Binder design against UPF0102 protein DDY70_00505 from Eubacteriales

Target sequence: MKILDLLTPKRITGNYGEKQAAKYLRRHGYKILARNYVAAGAEIDLVARTRDTTVFVEVKTRREGHESPCEPRPASAVTPEKQRKIISAARAFMRRERAVSRLRFDIAEVILYDEKKPKVKEIRHLISAFSLDTAYQR

Starting antibody Fv, numbered sequentially along each chain: VH: QVQLQESGPGLVKPSETLSLTCAVSGYSILRLFYTGWIRQPPGKGLEWIGSILALVLTDYNPSLKSRVTISVDTSKNQFSLKLSSVTAADTAVYYCAGETSTVPGTENWGQGTLVTVSS VL: QSVLTQPPSVSAAPGQKVTISCSGSSSNIGSNYVSWYQQLPGTAPKLLIYDNNKRPSGIPDRFSGSKSGTSATLGITGLQTGDEADYYCGTWDDSNHLVFGGGTKLEIK

Backbone model:
């Protein structure tokens, strides 16, 4: 990630979306374990825990009225290659934390009002959006 | 501290399946973050065979993965190795290893068992 | 050939210090934690160092580990005859495979 990417409006909106997704998850009983976790050549937007499950969350931010990346199916919103990268980073996370838990891969879609200042309209939490099966299927 | 003990036949005929069991004591296998198998041919170095992380993430050495299966039996507090179609090159001391999820730096190895592949 | 490169042997006198190197790549040592193992003659390997530089309970502080770039180093000070053993480095790689060095035989003269 380059410094110039951090200064673009798209990057600023993405950072806001990630913060809002983290707040949403905390309100719904999740503990946030990490943000922007980098390992094994990949990045996981959020790592969270709920009871006996560690949840790896991809955050997708869009403005209202734009096409949803999560349709027609949640699994298609993340390419198989990206799914494999996320899973490889999740394996690294589990090794480092020495965690024994169930694993789950979710998408949090953050929908903003179509206005200059970012403001959340809705967050859609797509539980179990992909798995080892979908990542390694041909 | 977790204790591990390998068991199984010490002699296996070529082309047959090598089968070993690791008995876990001192802790429930459900609390092991890492369970794995490593081998060491006589006079040589360590070779990782495969492992199960967090009881669900199975990985195998690519050079062996077509012939190897690692499994867990939680009711017996054991995990197992099967290596099919063995040859003399599979003669080695076989170790099981494990690490608890509650305390870092607790990786422990069994004492090892020599498996000889010979006709 | 082992994925990680270690010298085949090192030697030193009692009371001295020694270092053992372990050279790898960006996809293993460069991005993953390194462990070190001691294998006394006729015994199973024993964890000596984990997470690059941390000691398990019961390992004296004369054993130390460090990592810089794609290389790791085991340091042993105050050498004793009981330290004569084979020493292995190990790390996970970015494909989630566990890889080892070829081992270094420490001789106490």
């Amino acid at each position: 990630m380059k410094i110039l990417d951090l200064l673009t409006p798209k990057r600023i909106t993405g950072n806001y979306g990630e913060k809002q997704a983290a707040k949403y998850l905390r309100r719904h009983g999740y503990k946030i374990l990490a943000r922007n976790y980098v390992a094994a050549g990949a990045e996981i937007d959020l790592v969270a825990r709920t009871r006996d499950t560690t949840v790896f969350v991809e955050v997708k931010t869009r403005r209202e009225g734009h096409e949803s990346p999560c349709e027609p199916r949640p699994a298609s919103a993340v390419t198989p290659e990206k799914q494999r990268k996320i899973i490889s980073a999740a394996r690294a996370f589990m090794r480092r934390e020495r965690a024994v838990s169930r694993l789950r891969f979710d998408i949090a879609e953050v929908i903003l009002y179509d206005e200059k200042k970012p403001k959340v309209k809705e967050i859609r939490h797509l539980i179990s959006a992909f798995s080892l099966d979908t990542a390694y299927q041909r | 501290q977790v204790q591990l003990q390998e068991s199984g036949p010490g002699l296996v005929k070529p082309s047959e399946t090598l089968s070993l069991t690791c008995a876990v004591s001192g802790y429930s296998i459900l609390r092991l973050f890492y369970t794995g198998w490593i081998r060491q041919p006589p006079g040589k170095g360590l070779e990782w065979i495969g492992s199960i992380l967090a009881l669900v993430l199975t990985d195998y050495n690519p050079s062996l993965k077509s012939r190897v299966t690692i499994s867990v039996d939680t009711s017996k507090n054991q995990f197992s190795l099967k290596l099919s179609s063995v040859t003399a090159a599979d003669t080695a001391v076989y170790y099981c290893a494990g690490e608890t999820s509650t305390v870092p730096g607790t990786e422990n190895w069994g004492q090892g068992t020599l498996v000889t592949v010979s006709s | 050939q082992s994925v990680l490169t270690q010298p085949p042997s090192v030697s030193a006198a009692p009371g001295q210090k020694v270092t053992i190197s372990c050279s790898g790549s960006s996809s293993n040592i460069g991005s993953n934690y390194v462990s070190w193992y001691q294998q006394l003659p006729g015994t199973a390997p024993k964890l000596l160092i984990y997470d690059n530089n941390k000691r398990p309970s019961g390992i004296p502080d004369r054993f130390s580990g460090s990592k810089s770039g794609t290389s790791a180093t085991l340091g042993i000070t105050g050498l004793q005859t009981g330290d004569e053993a084979d020493y292995y480095c190990g790390t996970w790689d970015d494909s989630n495979h566990l890889v080892f060095g070829g081992g270094t035989k420490l001789e106490i003269k």

All structures and binding changes described here were computed predictions, and none was measured in a laboratory.

1. With heavy p.Ala54Val/p.Asp59Lys/p.Pro104Ala, the binder was predicted to bind worse than the starting design, which remained the template. In that design, heavy Ala54 had grazed target Met94, Ala99, Val100 and Ser101, heavy Asp59 had formed a salt bridge with target Arg91, and heavy Pro104 had rested against target Arg98. The mutant could not be placed reliably on the target. A lysine facing an arginine would turn attraction into repulsion, a plausible cause, although the three replacements were not separated.

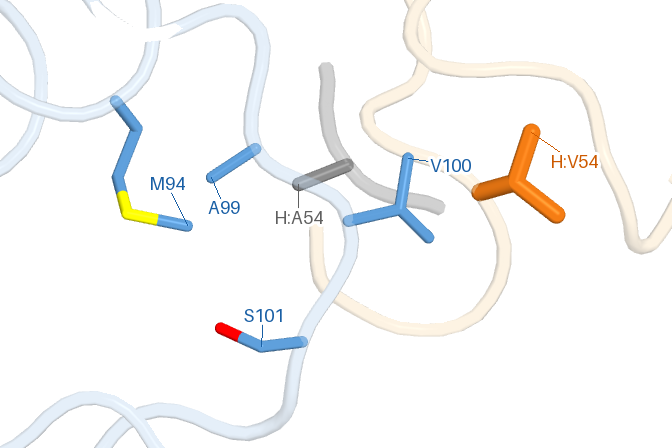
Heavy p.Ala54Val, laid onto the template's pose near target Met94, Ala99, Val100 and Ser101, with the old side chain gray, the new one orange and target residues blue. Throughout, dashed lines are the polar contacts of just the one model drawn; the discussion ignores those that don't recur across predictions.

2. Heavy p.Ala54Leu amounted to an upgrade in predicted binding and became the template. Where alanine had only skimmed the surface, this CDR-H2 leucine packed against target Val100. Heavy Phe33 also gained contact with Val100, while heavy Val56 lost its packing on target Leu103. The longer hydrophobic side chain probably filled space that a methyl group had left open.

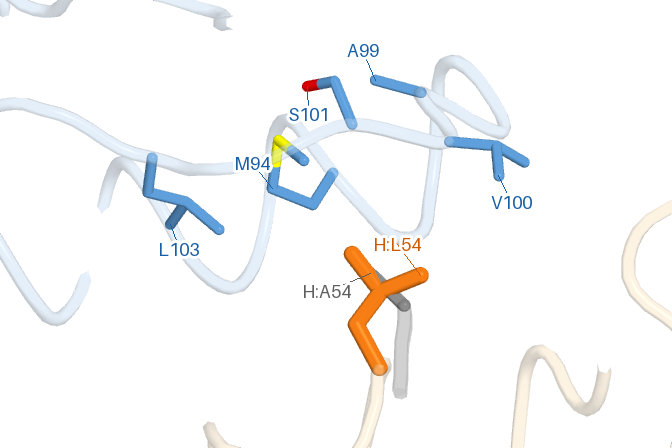
Heavy p.Ala54Leu with target Met94, Ala99, Val100, Ser101 and Leu103.

3. The mutant combining heavy p.Leu53Phe/p.Leu57Phe with light p.Asn32Tyr engaged the target more strongly than the template in the prediction, and all three replacements were carried forward. In CDR-H2, Phe53 kept the leucine's contact with target Arg95 and added Met94, while Phe57 kept target Arg91 and Leu103 and added Leu132. In CDR-L1, Asn32 had just brushed target Arg96, whereas Tyr32 lay against Ala92, Arg95 and Arg96.

Light Ser31 also gained a backbone hydrogen bond to target Arg96, although heavy Pro104 left target Arg98 and light Asn96 lost its hydrogen bonds to target Ser88. Aromatic rings suit both nonpolar side chains and the flat faces of arginines, so broader coverage probably helped, but this mutant could not apportion the credit.

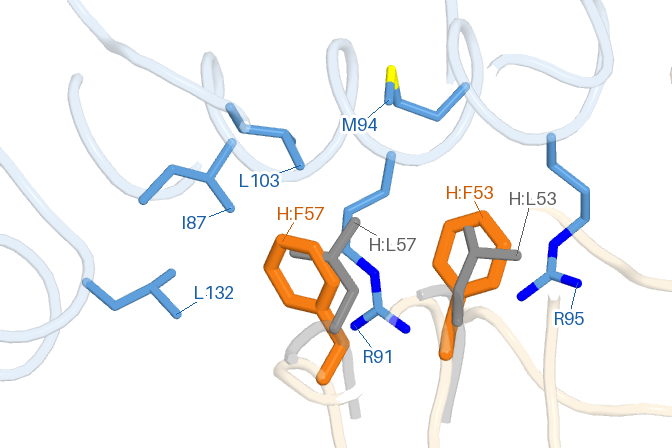
Heavy p.Leu53Phe/p.Leu57Phe with target Ile87, Arg91, Met94, Arg95, Leu103 and Leu132.

4. The thing to know about heavy p.Phe33Asn/p.Asp59Glu with light p.Ser31Asn was that it greatly weakened the predicted interaction, so the template stayed. No dependable pose emerged. Heavy Phe33, in CDR-H1, had covered target Arg98 and Val100, a job poorly suited to a small polar asparagine. Glutamate kept the charge of heavy Asp59 but lengthened its reach toward target Arg91, and the light Ser31 replacement altered a residue hydrogen-bonded to target Arg96. Any of these could have contributed.

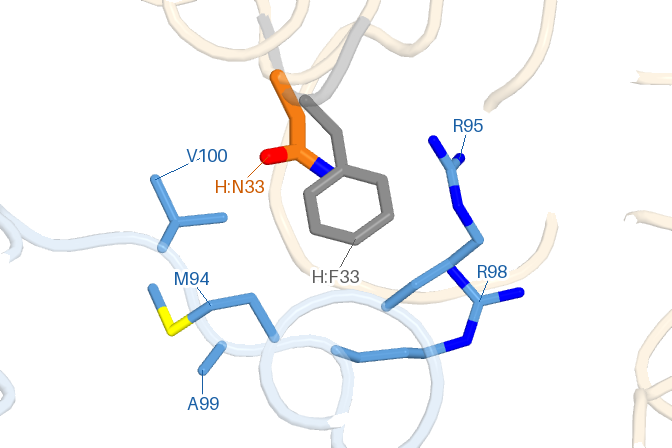
Heavy p.Phe33Asn, laid onto the template's pose near target Met94, Arg95, Arg98 and Val100.

5. Following light p.Asn96Tyr, predicted affinity decreased relative to the template, which was retained. The CDR-L3 asparagine had packed on target Arg91. Tyrosine reached both Arg91 and Arg95, and heavy Phe53 gained contact with Arg91 too. However, light Tyr32 lost target Ala92 and Arg95, and light Ser31 lost its hydrogen bond to target Arg96. The larger ring seemed to win its contacts at the expense of CDR-L1.

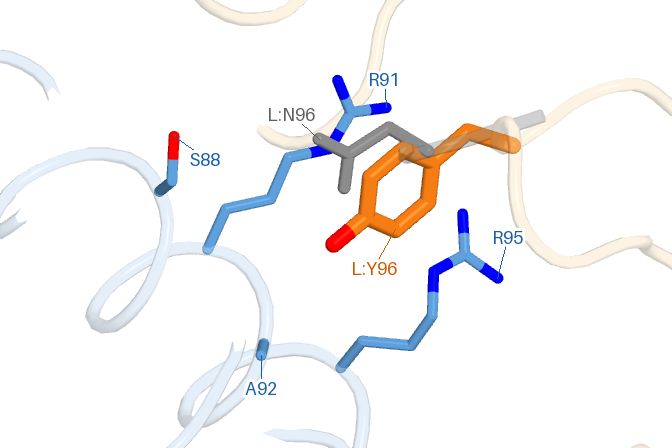
Light p.Asn96Tyr with target Ser88, Arg91, Ala92 and Arg95.

6. Binding-wise, the mutant carrying heavy p.Phe33His/p.Leu54Ala and light p.Trp92Tyr was predicted to be severely impaired, and it was dropped. Its position on the target was uncertain. Heavy Phe33 and Leu54 had both pressed on target Val100, with Leu54 also meeting Met94, and light Trp92 had lain against target Arg95. All three replacements reduced nonpolar surface, and one undid the gain from mutant 2, so weaker packing was a reasonable inference.

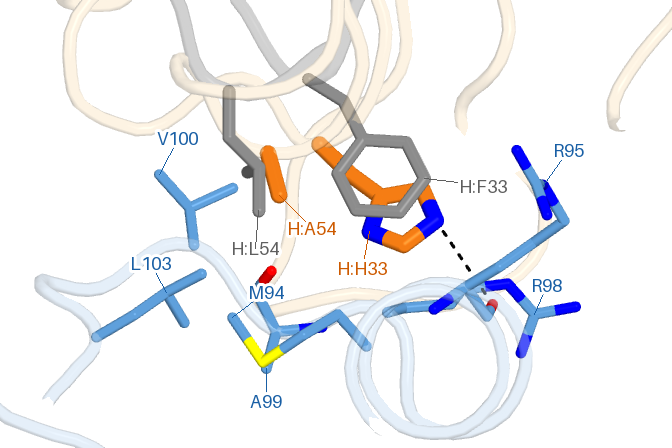
Heavy p.Phe33His/p.Leu54Ala with target Met94, Arg95, Arg98, Val100 and Leu103.

7. With heavy p.Thr100Asp, the binder was expected to bind far worse, and the template was kept. Neither residue at this CDR-H3 position made steady contact with the target, and the only change was that heavy Pro104 regained its packing on target Arg98. The contacts did not explain the loss. An effect on loop shape was possible, and extra negative charge was evidently no automatic benefit against an arginine-rich site.

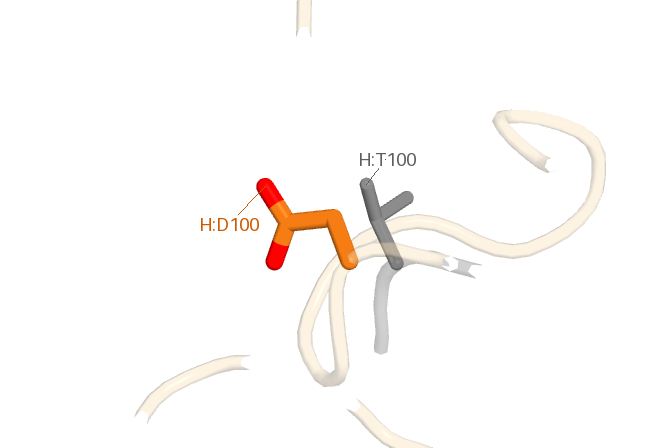
Heavy p.Thr100Asp, with no target residue close enough to be drawn.

8. Heavy p.Val56Ala amounted to a large downgrade in predicted binding and was discarded. Valine and alanine alike made only glancing contact with target Leu132, and heavy Pro104 again settled on target Arg98. These contacts offered no explanation either. The valine may have supported CDR-H2 between heavy Leu54 and Phe57, both of which packed on the target.

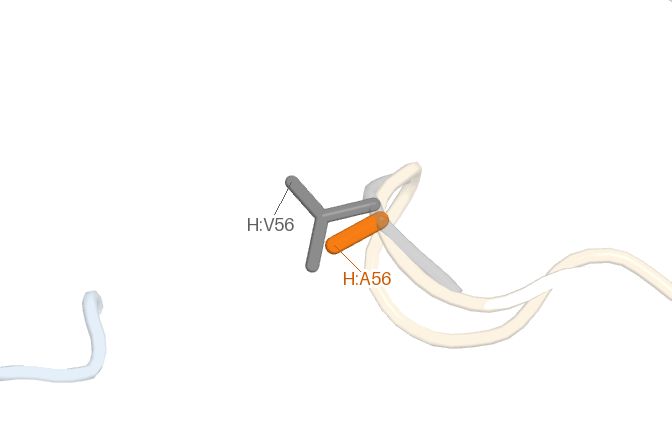
Heavy p.Val56Ala, with no target residue near enough to appear.

9. The mutant with heavy p.Phe53Trp/p.Glu99Asp and light p.Trp92Tyr was predicted to engage the target far less strongly than the template, which stood. No trustworthy complex was obtained. Heavy Phe53 had packed on target Met94 and Arg95, light Trp92 on the same Arg95, and heavy Glu99 had formed a salt bridge with target Arg98. Resizing both rings might have spoiled the fit around Arg95, or the shorter aspartate might have fallen short of Arg98.

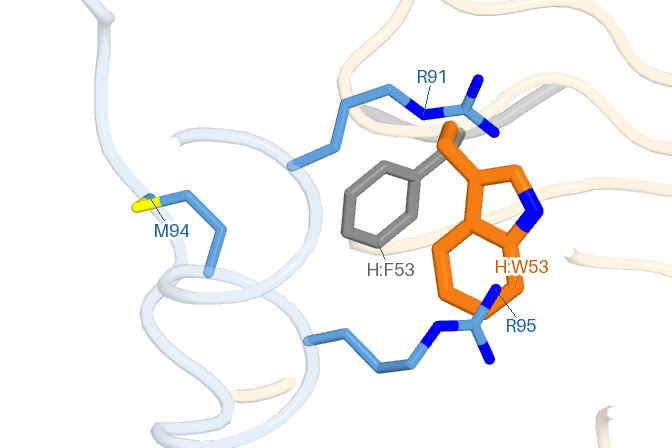
Heavy p.Phe53Trp with target Arg91, Met94 and Arg95.

10. The main point about heavy p.Phe33His/p.Leu54Val with light p.Asp94Gly was that it sharply weakened the modelled interaction, and it was not kept. The binding pose was again unresolved. As in mutant 6, the pair covering target Val100 became more polar at heavy position 33 and shorter at 54. Glycine also removed the side chain of light Asp94, which had rested on target Ala40. Poorer coverage of Val100 was a plausible shared cause, though never isolated.

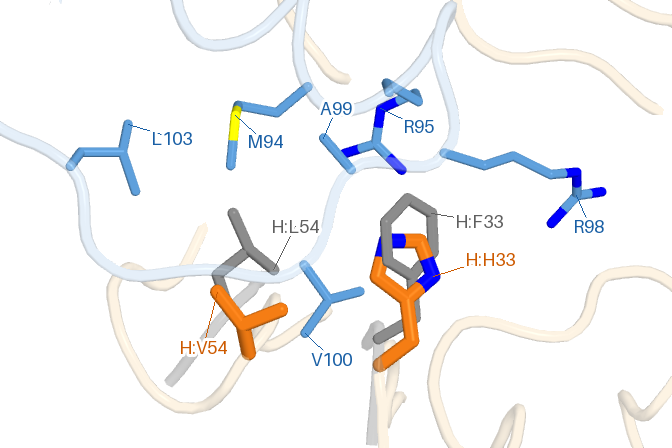
Heavy p.Phe33His/p.Leu54Val, laid onto the template's pose near target Met94, Arg98 and Val100.

11. Following heavy p.Phe33Ile/p.Asp59Leu/p.Ser101Asp, computed affinity fell far below that of the template, which was retained. The mutant had no convincing placement. Leucine could not reproduce the salt bridge from heavy Asp59 to target Arg91, and aspartate brought a charge where heavy Ser101 had packed on nonpolar target Val100. Isoleucine kept heavy position 33 hydrophobic but changed its shape. The individual costs remained unknown.

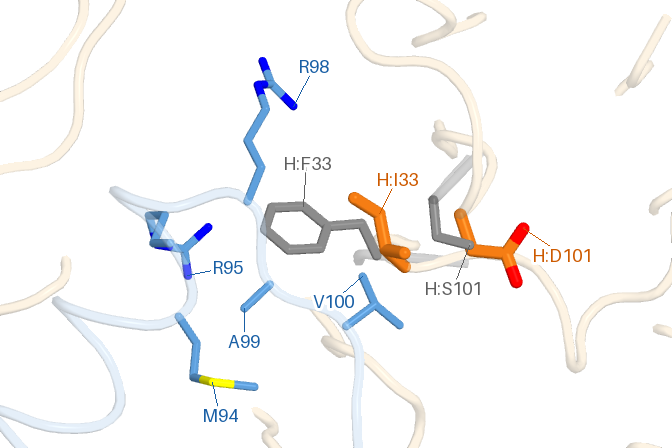
Heavy p.Phe33Ile/p.Ser101Asp, laid onto the template's pose near target Arg98, Ala99 and Val100.

12. In binding terms, heavy p.Phe33Leu with light p.Val34Phe/p.Asn96Tyr was predicted to be greatly impaired, so the template stayed. No reliable pose was found. Light Tyr96 had already been unfavorable alone. Light Val34 had no steady target contact, but a bulky ring there might have disturbed the neighboring CDR-L1 residues. The effect of leucine in place of heavy Phe33, against target Arg98 and Val100, could not be read from this combination.

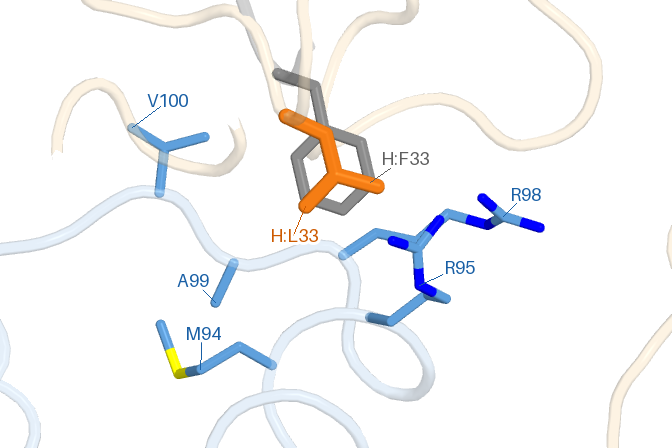
Heavy p.Phe33Leu with target Met94, Arg95, Arg98, Ala99 and Val100.

13. With light p.Ser31Gly, the binder was predicted to bind worse, and serine was kept. Glycine preserved the backbone hydrogen bond to target Arg96, so the contacts did not account for the decline. Its greater flexibility may have made CDR-L1 less settled in the binding conformation.

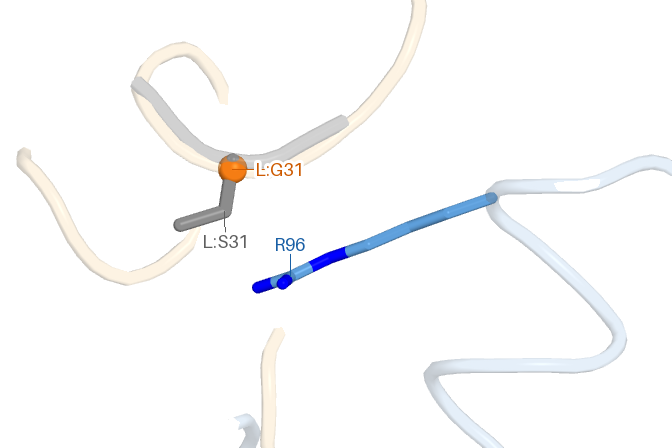
Light p.Ser31Gly beside target Arg96.

14. Heavy p.Phe53Tyr counted as a major downgrade in computed binding and was set aside. Phenylalanine had fitted against target Met94 and Arg95, yet one added hydroxyl left the mutant without a credible pose. The site probably lacked room or a hydrogen-bonding partner for that group. A tight space would also fit the earlier acceptance of leucine and the result with tryptophan in mutant 9.

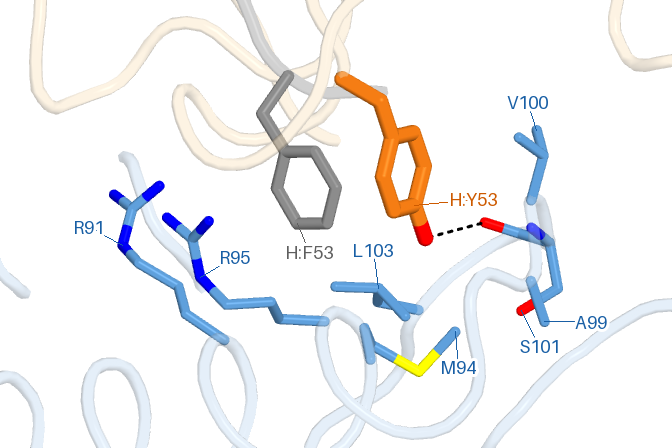
Heavy p.Phe53Tyr with target Arg91, Met94, Arg95, Val100 and Leu103.

15. The mutant combining heavy p.Phe33Leu/p.Thr102Arg with light p.Tyr50Met was predicted to engage the target more strongly than the template, and it became the new template. Heavy Leu33 kept the phenylalanine's contacts with target Arg98 and Val100. Heavy Arg102, in CDR-H3, grazed target Arg98 where threonine had made no steady contact, while framework residue light Met50 gave up the tyrosine's faint contact with it. Elsewhere, heavy Phe53 gained packing on target Arg91, and light Asn96 gained a hydrogen bond to that arginine.

The benefit may have come from this closer fit around Arg91, but no single replacement could be credited. Leucine was at least tolerated at heavy position 33, which cast suspicion on the light-chain replacements in mutant 12.

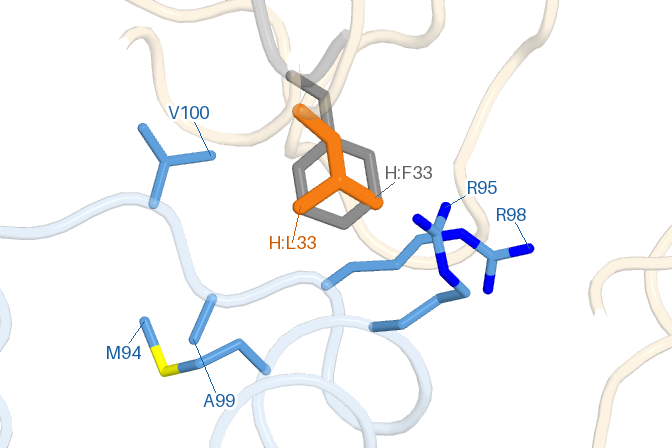
Heavy p.Phe33Leu among target Met94, Arg95, Arg98, Ala99 and Val100.

16. The thing to know about heavy p.Phe57Leu was that it greatly weakened the predicted interaction, so the template was unchanged. Phenylalanine had spanned target Ile87, Arg91, Leu103 and Leu132, and restoring the original leucine left the pose uncertain. Leucine had reached only Arg91 and Leu103 in the starting design and was probably too small to cover the whole patch. This reversion isolated one replacement from mutant 3 and showed that the template depended on it.

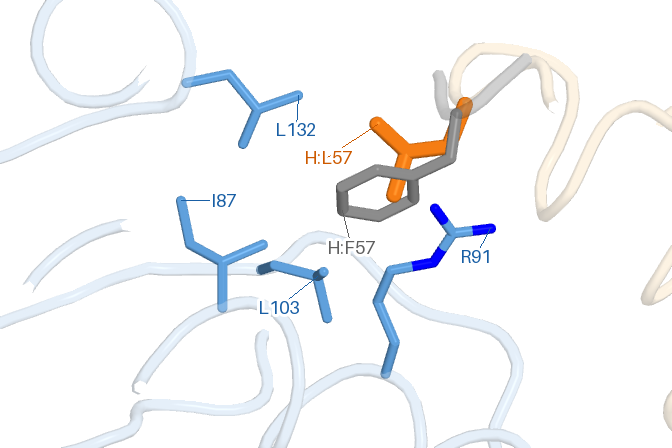
Heavy p.Phe57Leu, laid onto the template's pose near target Ile87, Arg91, Leu103 and Leu132.

17. Following light p.Tyr33Ile, predicted affinity decreased relative to the template, and tyrosine was retained. The CDR-L1 ring had packed on target Arg98, which isoleucine scarcely reached. Light Asn96 gained a hydrogen bond to target Arg95, but heavy Ser101 lost target Val100, light Ser31 lost its bond to target Arg96, and light Tyr32 lost target Ala92. The ring probably both covered the arginine and steadied the surrounding contacts.

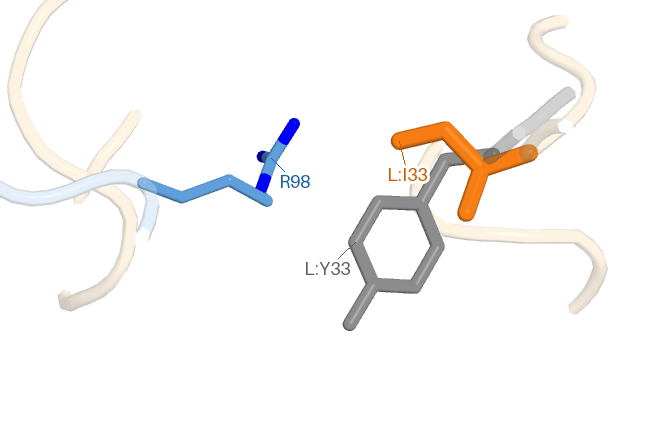
Light p.Tyr33Ile beside target Arg98, with the earlier binder laid onto the new pose.

The best design overall was mutant 15, which carried heavy p.Phe33Leu/p.Leu53Phe/p.Ala54Leu/p.Leu57Phe/p.Thr102Arg and light p.Asn32Tyr/p.Tyr50Met. It was predicted to bind far better than the starting design, with a confidently modelled interface.

Final sequences: VH: QVQLQESGPGLVKPSETLSLTCAVSGYSILRLLYTGWIRQPPGKGLEWIGSIFLLVFTDYNPSLKSRVTISVDTSKNQFSLKLSSVTAADTAVYYCAGETSRVPGTENWGQGTLVTVSS VL: QSVLTQPPSVSAAPGQKVTISCSGSSSNIGSYYVSWYQQLPGTAPKLLIMDNNKRPSGIPDRFSGSKSGTSATLGITGLQTGDEADYYCGTWDDSNHLVFGGGTKLEIK

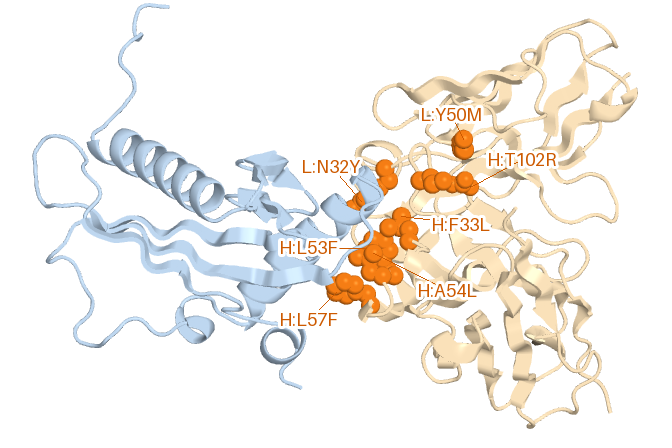
The whole final complex, with the target pale blue, the binder pale orange and the side chains that differ from the start as orange spheres.

Taken together, the predictions favored close hydrophobic packing on the target's helix and adjoining loop. Heavy Leu54 covered target Met94 and Val100, heavy Phe53 met target Arg91, Met94 and Arg95, and heavy Phe57 spanned the patch from target Ile87 to Leu132. Heavy position 33 accepted leucine or phenylalanine against target Arg98 and Val100.

The target's arginines were best served by acids and aromatic rings. Heavy Asp59 paired with Arg91, and heavy Glu99 and light Asp51 with Arg98. Light Tyr32 covered Arg95 and Arg96, light Trp92 lay on Arg95, and light Tyr33 on Arg98. Smaller polar residues completed the fit, with light Ser31 hydrogen-bonded to target Arg96 and light Asn96 to target Arg91.

Single replacements argued against tyrosine at heavy 53 or light 96, smaller side chains at heavy 54 or 57, isoleucine at light 33 and glycine at light 31. Polar residues at heavy 33 and changes to the salt bridges were disfavored too, though only in combinations. The predictions also favored keeping heavy Val56 and Thr100, despite their having little or no contact with the target.